Q: What surface of the target does the binder cover?

A: A mostly helical face, rich in aromatic and aliphatic side chains, on a PucR family transcriptional regulator from Paenibacillus. The binder is a nanobody. All structures and binding outcomes here are computed, and none is measured.

Q: The target sequence is: MRRLWQRFAQEDKSGELQQTLQAYYEENGEQRRIAERLAIHRNTLRYRLQRIHEATGKDPKHFRDLYTLMTARWLSALGDKENGSSV

The starting nanobody is: EVQLQASGGGFVQPGGSLRLSCAASGAQQDGFHMGWFRQAPGKEREFVSAIYMVFIGLHYYADSVKGRFTISRDNSKNTVYLQMNSLRAEDTATYYCAWPGYFNNSSAGTYWGQGTQVTVSS

Predicted structure:
Amino acid sequence: MRRLWQRFAQEDKSGELQQTLQAYYEENGEQRRIAERLAIHRNTLRYRLQRIHEATGKDPKHFRDLYTLMTARWLSALGDKENGSSV
Amino acid sequence: EVQLQASGGGFVQPGGSLRLSCAASGAQQDGFHMGWFRQAPGKEREFVSAIYMVFIGLHYYADSVKGRFTISRDNSKNTVYLQMNSLRAEDTATYYCAWPGYFNNSSAGTYWGQGTQVTVSS
Repeated sequence: MRRLWQRFAQEDKSGELQQTLQAYYEENGEQRRIAERLAIHRNTLRYRLQRIHEATGKDPKHFRDLYTLMTARWLSALGDKENGSSV
Repeated sequence: EVQLQASGGGFVQPGGSLRLSCAASGAQQDGFHMGWFRQAPGKEREFVSAIYMVFIGLHYYADSVKGRFTISRDNSKNTVYLQMNSLRAEDTATYYCAWPGYFNNSSAGTYWGQGTQVTVSS
């Protein structure tokens, strides 16, 4: 889970892929609603999904892959807080 | 306000079984998801299991508990369960349930329940 999220984070320096993943989760995979929410064209959405898939081997259009990525994000955030948040 | 109440801990012999419960209040009932974590004295907290209710049957387990632990949910009670079978001494820990919160609000923090003690000893 943590290695999966590390690969995702290395690809997503701007935060655009994380925003796209979040929108998939909250809009239940409804691509028109996701594109409207993000204020992007459908072609930009396809491009972002392709980048996620190339980095992780996961496709948010498939709910099992979406929730695997969401779980990986959550566990990575908890690990970061436990290990790196002593300041 | 989200509140989580974990219960069901106790003392059990190796090979025994326990069932933990985590009742949630104040969380959104649709799309409810929950994780179990555990911490033994002097060790880092570790992930045990998670369940997502949007996709029925989507469960995650740490490798150390696969095949022995089963996570489940009762939607009518907004409660998540952890059935722990074939318990071992190394399963001894305080068990916590946790809810990750919503990412687009003050979701910087995970909501944690109070722990329930599980002790596996001869």

Numbering runs sequentially along each chain, with no antibody scheme. What do the binder substitutions A108L and T110S do?

A: The modelled interface deteriorates. In CDR3, Ala108 only grazes target Lys81, while Thr110 hydrogen-bonds to target Trp74 and rests against it. Serine keeps the hydroxyl but loses a methyl, and leucine adds bulk. Either could matter, since the variant has no reliable placement.

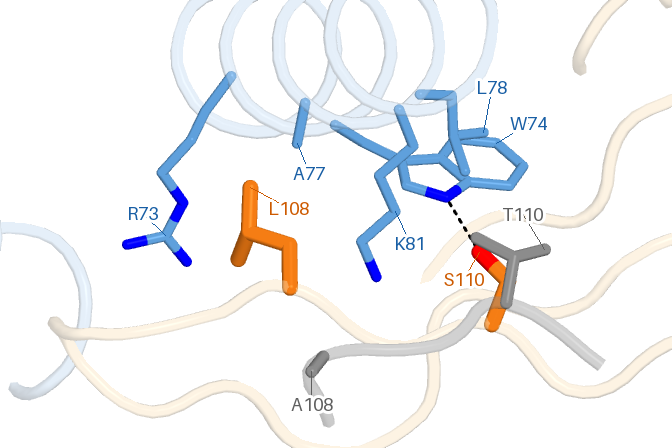
T110S and A108L near target Trp74, Leu78 and Lys81, with old side chains gray, new ones orange and target residues blue. Only one of the repeated predictions is pictured each time, with dashes for its possible hydrogen bonds; only those that persist from model to model count as bonds in the text.

Q: What about G31M, V54W, L58K and A98Y on the starting design?

A: The modelled interface deteriorates sharply, and the binding position becomes uncertain. Gly31 has no lasting contact, but Val54 touches target Tyr67, Leu58 target Arg64 and Tyr67, and Ala98 target Trp74. The large rings may crowd these sites, and lysine may be repelled by the arginine.

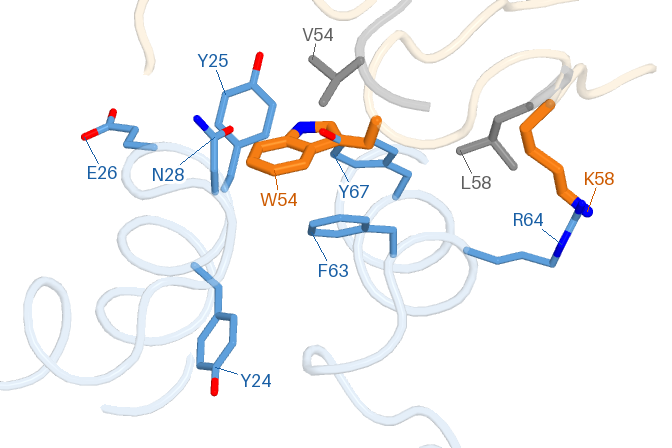
V54W and L58K near target Arg64 and Tyr67, with the variant laid onto the earlier pose.

Q: And V54L with P100V?

A: Again the modelled interface deteriorates greatly, leaving no trustworthy arrangement. Val54 lies against target Tyr67 and Pro100 against target Trp74. Both replacements are hydrophobic, so the trouble may be shape or loop geometry.

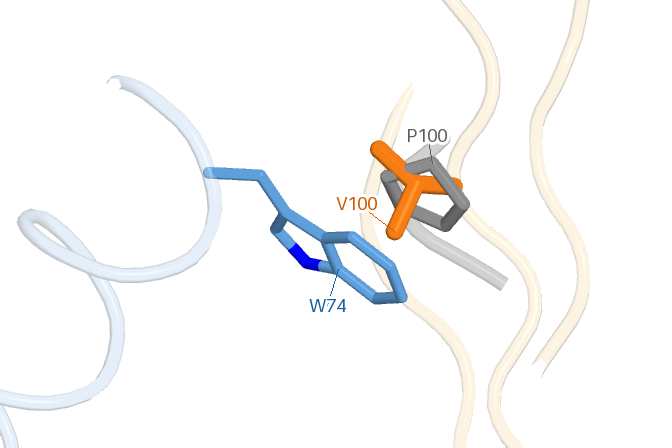
P100V beside target Trp74, with the variant laid onto the earlier pose.

Q: How do M34L, G35L, F55Y and F103L fare?

A: They bring a large deterioration of the modelled interface, with no dependable placement. Met34 makes no lasting contact and Gly35 skims target Trp74, perhaps leaving little room for leucine. Phe55 meets target Phe63 and Tyr67, and Phe103 target Tyr25 and Met70. No single substitution can be blamed.

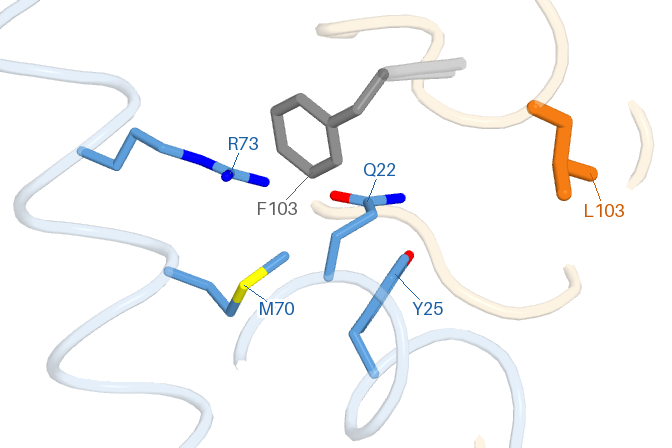
F103L near target Tyr25 and Met70, with the variant laid onto the earlier pose.

Q: What happens with F55M and F103L?

A: The modelled interface deteriorates. Met55 keeps the contacts with target Phe63 and Tyr67, but Leu103 leaves target Tyr25 and Met70 and merely brushes target Gln22 and Arg73. That suggests position 103 is responsible, though this pair cannot establish it.

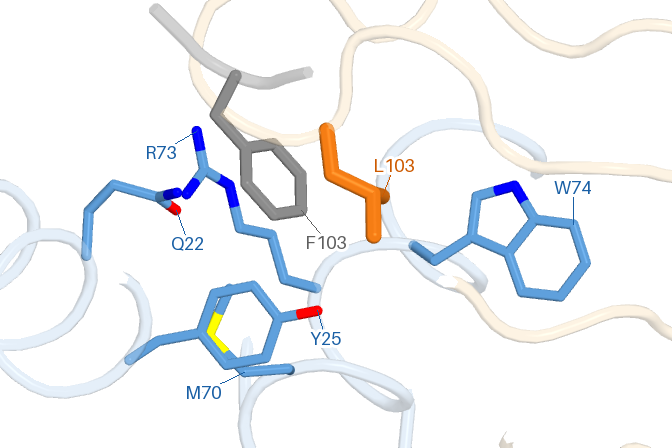
F103L near target Gln22, Tyr25, Met70 and Arg73.

Q: What does H33M do alone?

A: It improves the modelled interface and becomes the running best. In CDR1, His33 touches and hydrogen-bonds to target Tyr25, whereas Met33 lies against target Thr71 and Trp74. The binder shifts, and its Tyr52 gains a hydrogen bond to the backbone of target Tyr67. A flexible nonpolar chain seems to suit the tryptophan's broad ring.

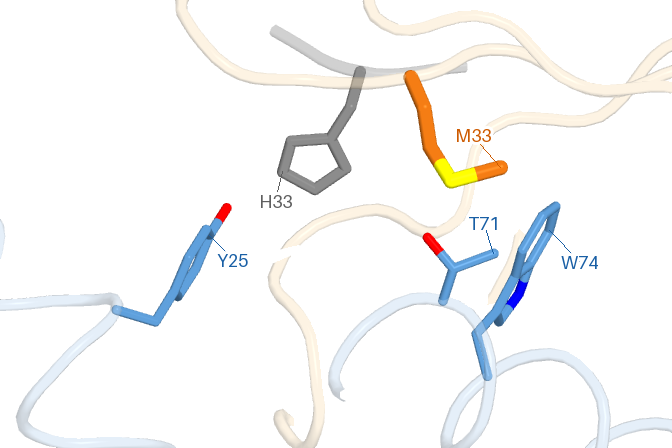
H33M among target Tyr25, Thr71 and Trp74.

Q: With Met33 carried forward, what about P100W?

A: The modelled interface deteriorates steeply. Pro100 rests on target Trp74, and the new ring has no credible placement. In this setting it may be too large, or the loop may need proline's rigidity.

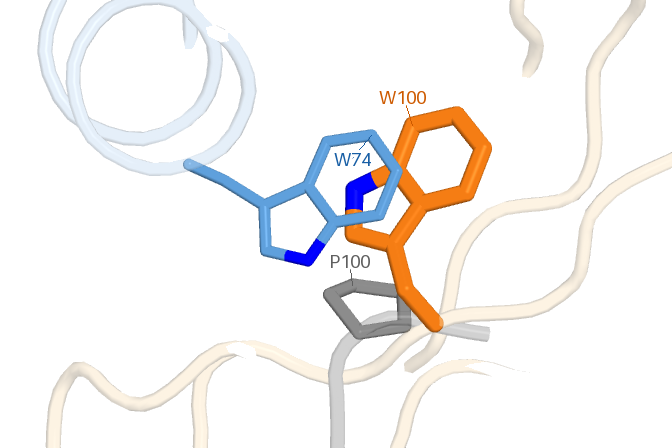
P100W beside target Trp74.

Q: And Y52R with N104D?

A: A large deterioration of the modelled interface follows, with the binding position unresolved. In CDR2, Tyr52 lies against target Tyr67 and hydrogen-bonds to its backbone and to target Thr71. Asn104 only grazes target Gln22 and Arg73. Trading a well-engaged ring for a charge is the likelier cause.

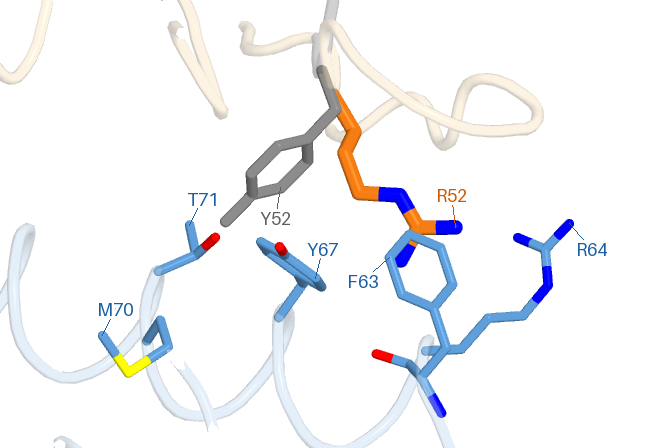
Y52R near target Tyr67, Met70 and Thr71, with the variant laid onto the earlier pose.

Q: What comes of F55Y, I56L, L58I and N104T?

A: The modelled interface holds about level, so none is kept. Tyr55 still meets target Phe63 and Tyr67, and Ile58 adds target Arg64 to its contact with Tyr67. Position 56 loses its backbone hydrogen bond to that arginine, while binder Asn105 gains a hydrogen bond to target Gln18. Thr104 stays peripheral. Gains and losses may cancel.

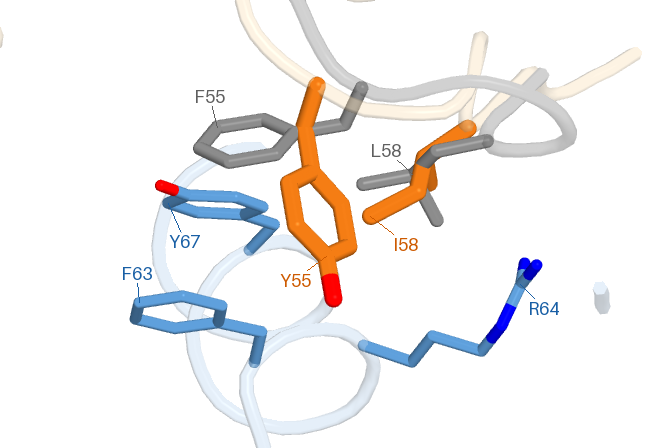
L58I and F55Y beside target Phe63, Arg64 and Tyr67.

Q: How about G57P, A98S, F103L and N104L?

A: The modelled interface deteriorates severely, and no placement is convincing. Gly57 makes a backbone hydrogen bond to target Arg64, which proline might disrupt. Ala98 touches target Trp74, Phe103 spans target Tyr25, Met70 and Trp74, and Asn104 is marginal. Several losses could be combining.

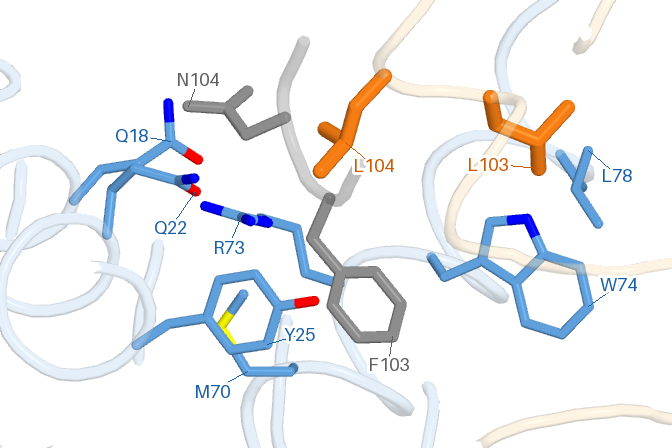
F103L and N104L near target Gln22, Tyr25, Met70, Arg73 and Trp74, with the variant laid onto the earlier pose.

Q: What does N104S do by itself?

A: It leaves the modelled interface essentially unchanged and is not kept. Asn104 brushes target Gln22 and Arg73, and Ser104 brushes target Gln22 and Glu26. Either small polar residue seems adequate at this edge.

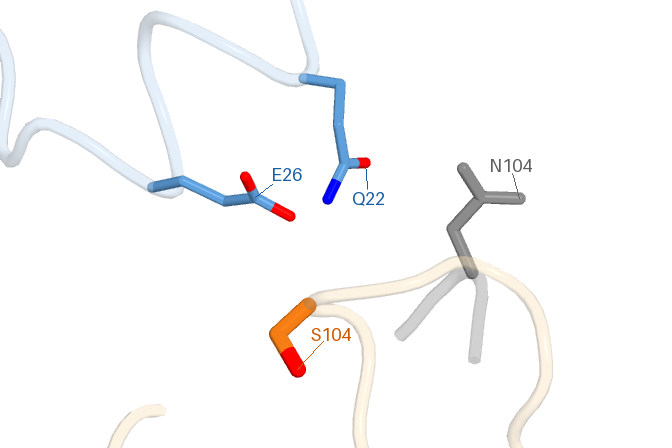
N104S near target Gln22 and Glu26, with the old binder laid onto the new pose.

Q: And F103L by itself?

A: The modelled interface deteriorates. The binder shifts, and Leu103 retains the backbone hydrogen bonds to target Gln22 and Arg73 and the contact with Met70, but loses target Tyr25 and Trp74. Phenylalanine's wider ring apparently bridges aromatics that leucine cannot.

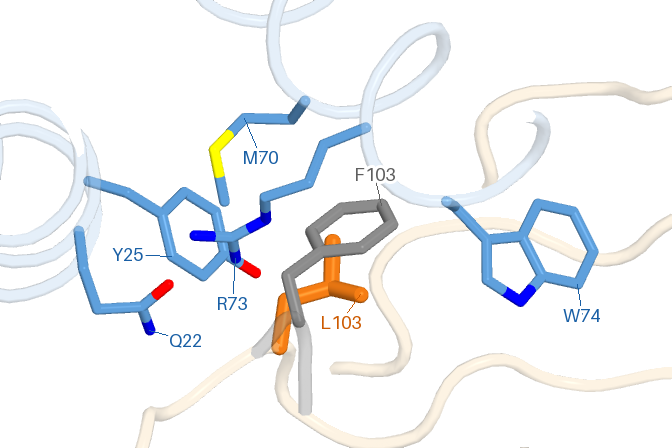
F103L among target Gln22, Tyr25, Met70, Arg73 and Trp74.

Q: What if N104S is paired with M34A?

A: Together they make the modelled interface deteriorate. The binder moves, Ser104 forms a backbone hydrogen bond to target Arg73, and binder Tyr102 touches and hydrogen-bonds to target Glu26. These gains don't explain the result. Since N104S alone is neutral, suspicion falls on M34A: position 34 has no lasting target contact either way, but methionine there usually supports the nanobody's core.

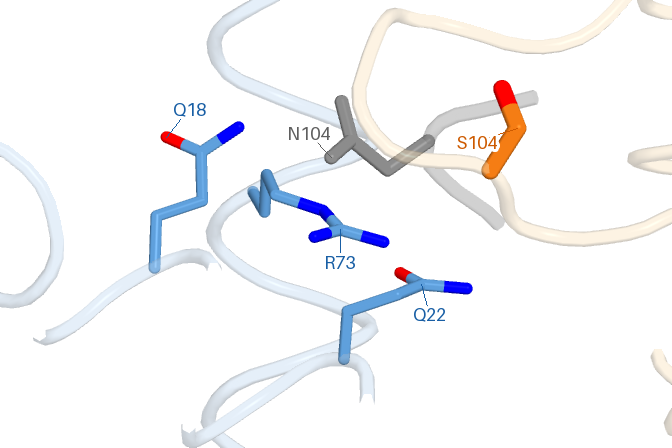
N104S near target Gln18, Gln22 and Arg73.

Q: How does Y52K fare?

A: The modelled interface deteriorates drastically. Tyr52 supplies a ring against target Tyr67 and hydrogen bonds to that residue's backbone and to target Thr71, while the lysine variant cannot be placed reliably. As with arginine, a flexible charged chain seems ill suited here.

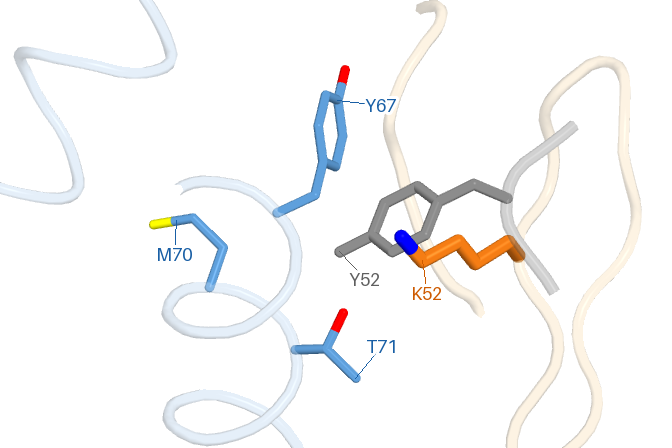
Y52K near target Tyr67, Met70 and Thr71.

Q: What about L58N with N104W?

A: The modelled interface deteriorates. Polar Asn58 gives up leucine's contact with target Tyr67, while Trp104 reaches target Met70 and Thr71 and makes a backbone hydrogen bond to Arg73. The binder shifts: its Phe103 trades target Tyr25 for Glu26, its Phe37 leaves target Leu75, and its Tyr60 loses a hydrogen bond to target Thr68. The new contacts apparently fail to repay those losses.

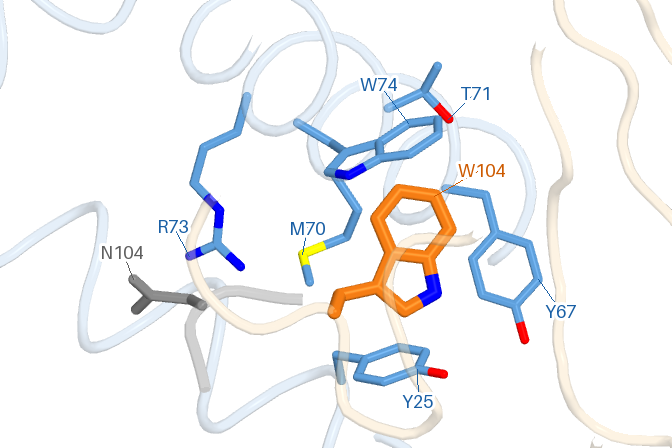
N104W near target Met70, Thr71 and Arg73, with the old binder laid onto the new pose.

Q: And P100Y alone?

A: The deterioration of the modelled interface is large. Proline's contact with target Trp74 gives way to an uncertain arrangement. As with tryptophan, this version of the binder seems unable to accommodate the ring.

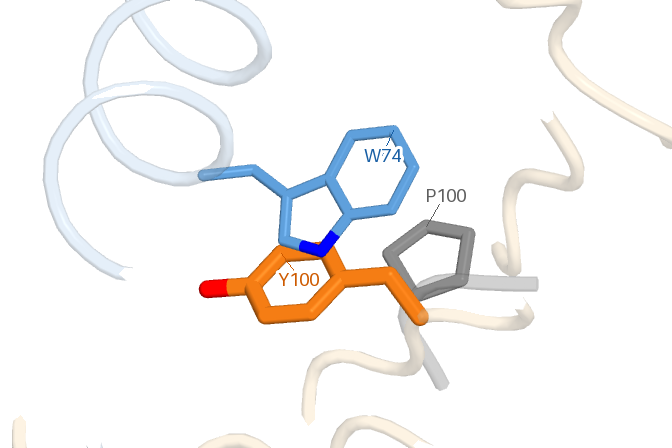
P100Y beside target Trp74.

Q: What do G31A and Y52W do?

A: The modelled interface improves, making this the running best. Trp52 loses the hydrogen bond to the backbone of target Tyr67, but keeps contact with that residue, still hydrogen-bonds to target Thr71, and adds target Tyr25 and Met70. Ala31 loses glycine's faint touch on target Tyr25. The broader ring plausibly drives the gain, though it is not tested alone.

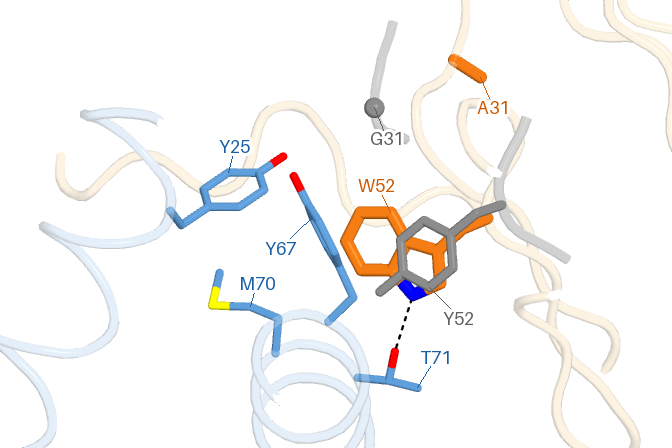
Y52W and G31A, shown with target Tyr25, Tyr67, Met70 and Thr71.

Q: With Ala31 and Trp52 added, what about L58H and N104G?

A: The modelled interface deteriorates heavily, with no settled placement. Leu58 lies against target Arg64 and Tyr67, and Asn104 skims target Gln22 and Glu26. Histidine may be too polar for its site, or glycine may loosen CDR3.

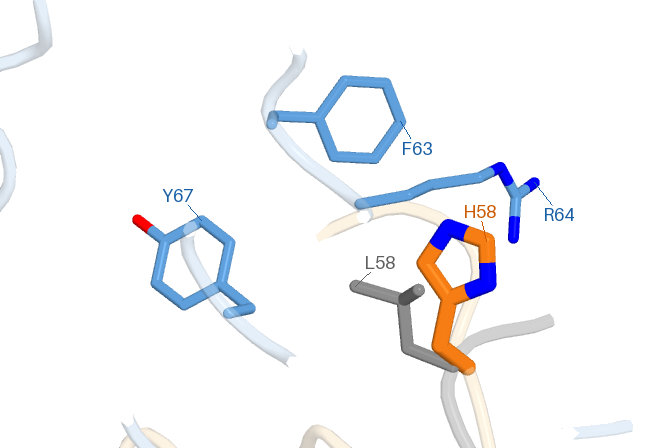
L58H near target Phe63, Arg64 and Tyr67, with the variant laid onto the earlier pose.

Q: And M33I, P100Y, Y102R and G109Y?

A: This variant improves the modelled interface and becomes the running best. Ile33 keeps contact with target Trp74, and Tyr100 touches both Trp74 and target Val87. Arg102 loses a faint contact with target Tyr25, and position 109 remains unengaged.

The binder shifts. Its Phe47 gains target Met1, its Ile56 gains target Phe63, and its Tyr60 hydrogen-bonds to the backbone of target Tyr67. Meanwhile binder Gly57 loses its hydrogen bond to target Arg64, and binder Phe103 leaves target Tyr25 and Met70. Given its earlier result, P100Y appears to depend on the surrounding substitutions, and none can be credited alone.

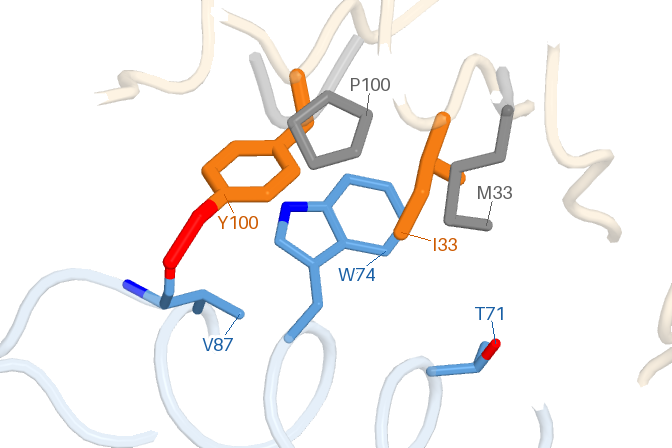
P100Y and M33I near target Thr71, Trp74 and Val87.

Q: Which design is best overall?

A: That one, carrying G31A, H33I, Y52W, P100Y, Y102R and G109Y. Its modelled interface is confidently predicted and greatly improved over the start.

Its sequence is: EVQLQASGGGFVQPGGSLRLSCAASGAQQDAFIMGWFRQAPGKEREFVSAIWMVFIGLHYYADSVKGRFTISRDNSKNTVYLQMNSLRAEDTATYYCAWYGRFNNSSAYTYWGQGTQVTVSS

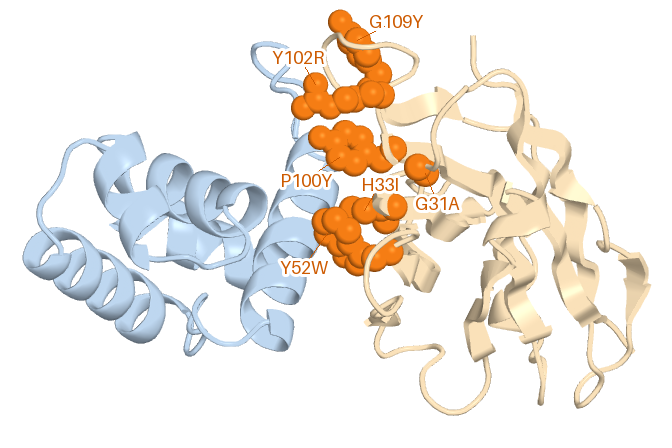
The final complex, with the target pale blue, the binder pale orange and side chains that differ from the start as orange spheres.

Q: What does this target want from a binder?

A: The predictions favor nonpolar and aromatic cover around target Trp74 and Tyr67. Binder Ile33, Phe37, Ala98 and Tyr100 surround the tryptophan, and Thr110 hydrogen-bonds to it. Framework Phe37, Phe47 and Trp112 cover target Leu75 and Leu78 between them.

Around target Tyr67, they favor a broad ring at binder position 52 that can hydrogen-bond to target Thr71, an aromatic at 55, and branched hydrophobic residues at 56 and 58. Binder Tyr60 adds hydrogen bonds to target Thr68 and the backbone of Tyr67.

They disfavor positive charge at 52 and, less certainly, polar residues at 58 and alanine at 34. Phenylalanine beats leucine at 103 while that position bridges the target's aromatics, and serine is tolerated at 104. A large ring at 100 is disfavored as a lone substitution, and tyrosine is favored there only alongside other changes.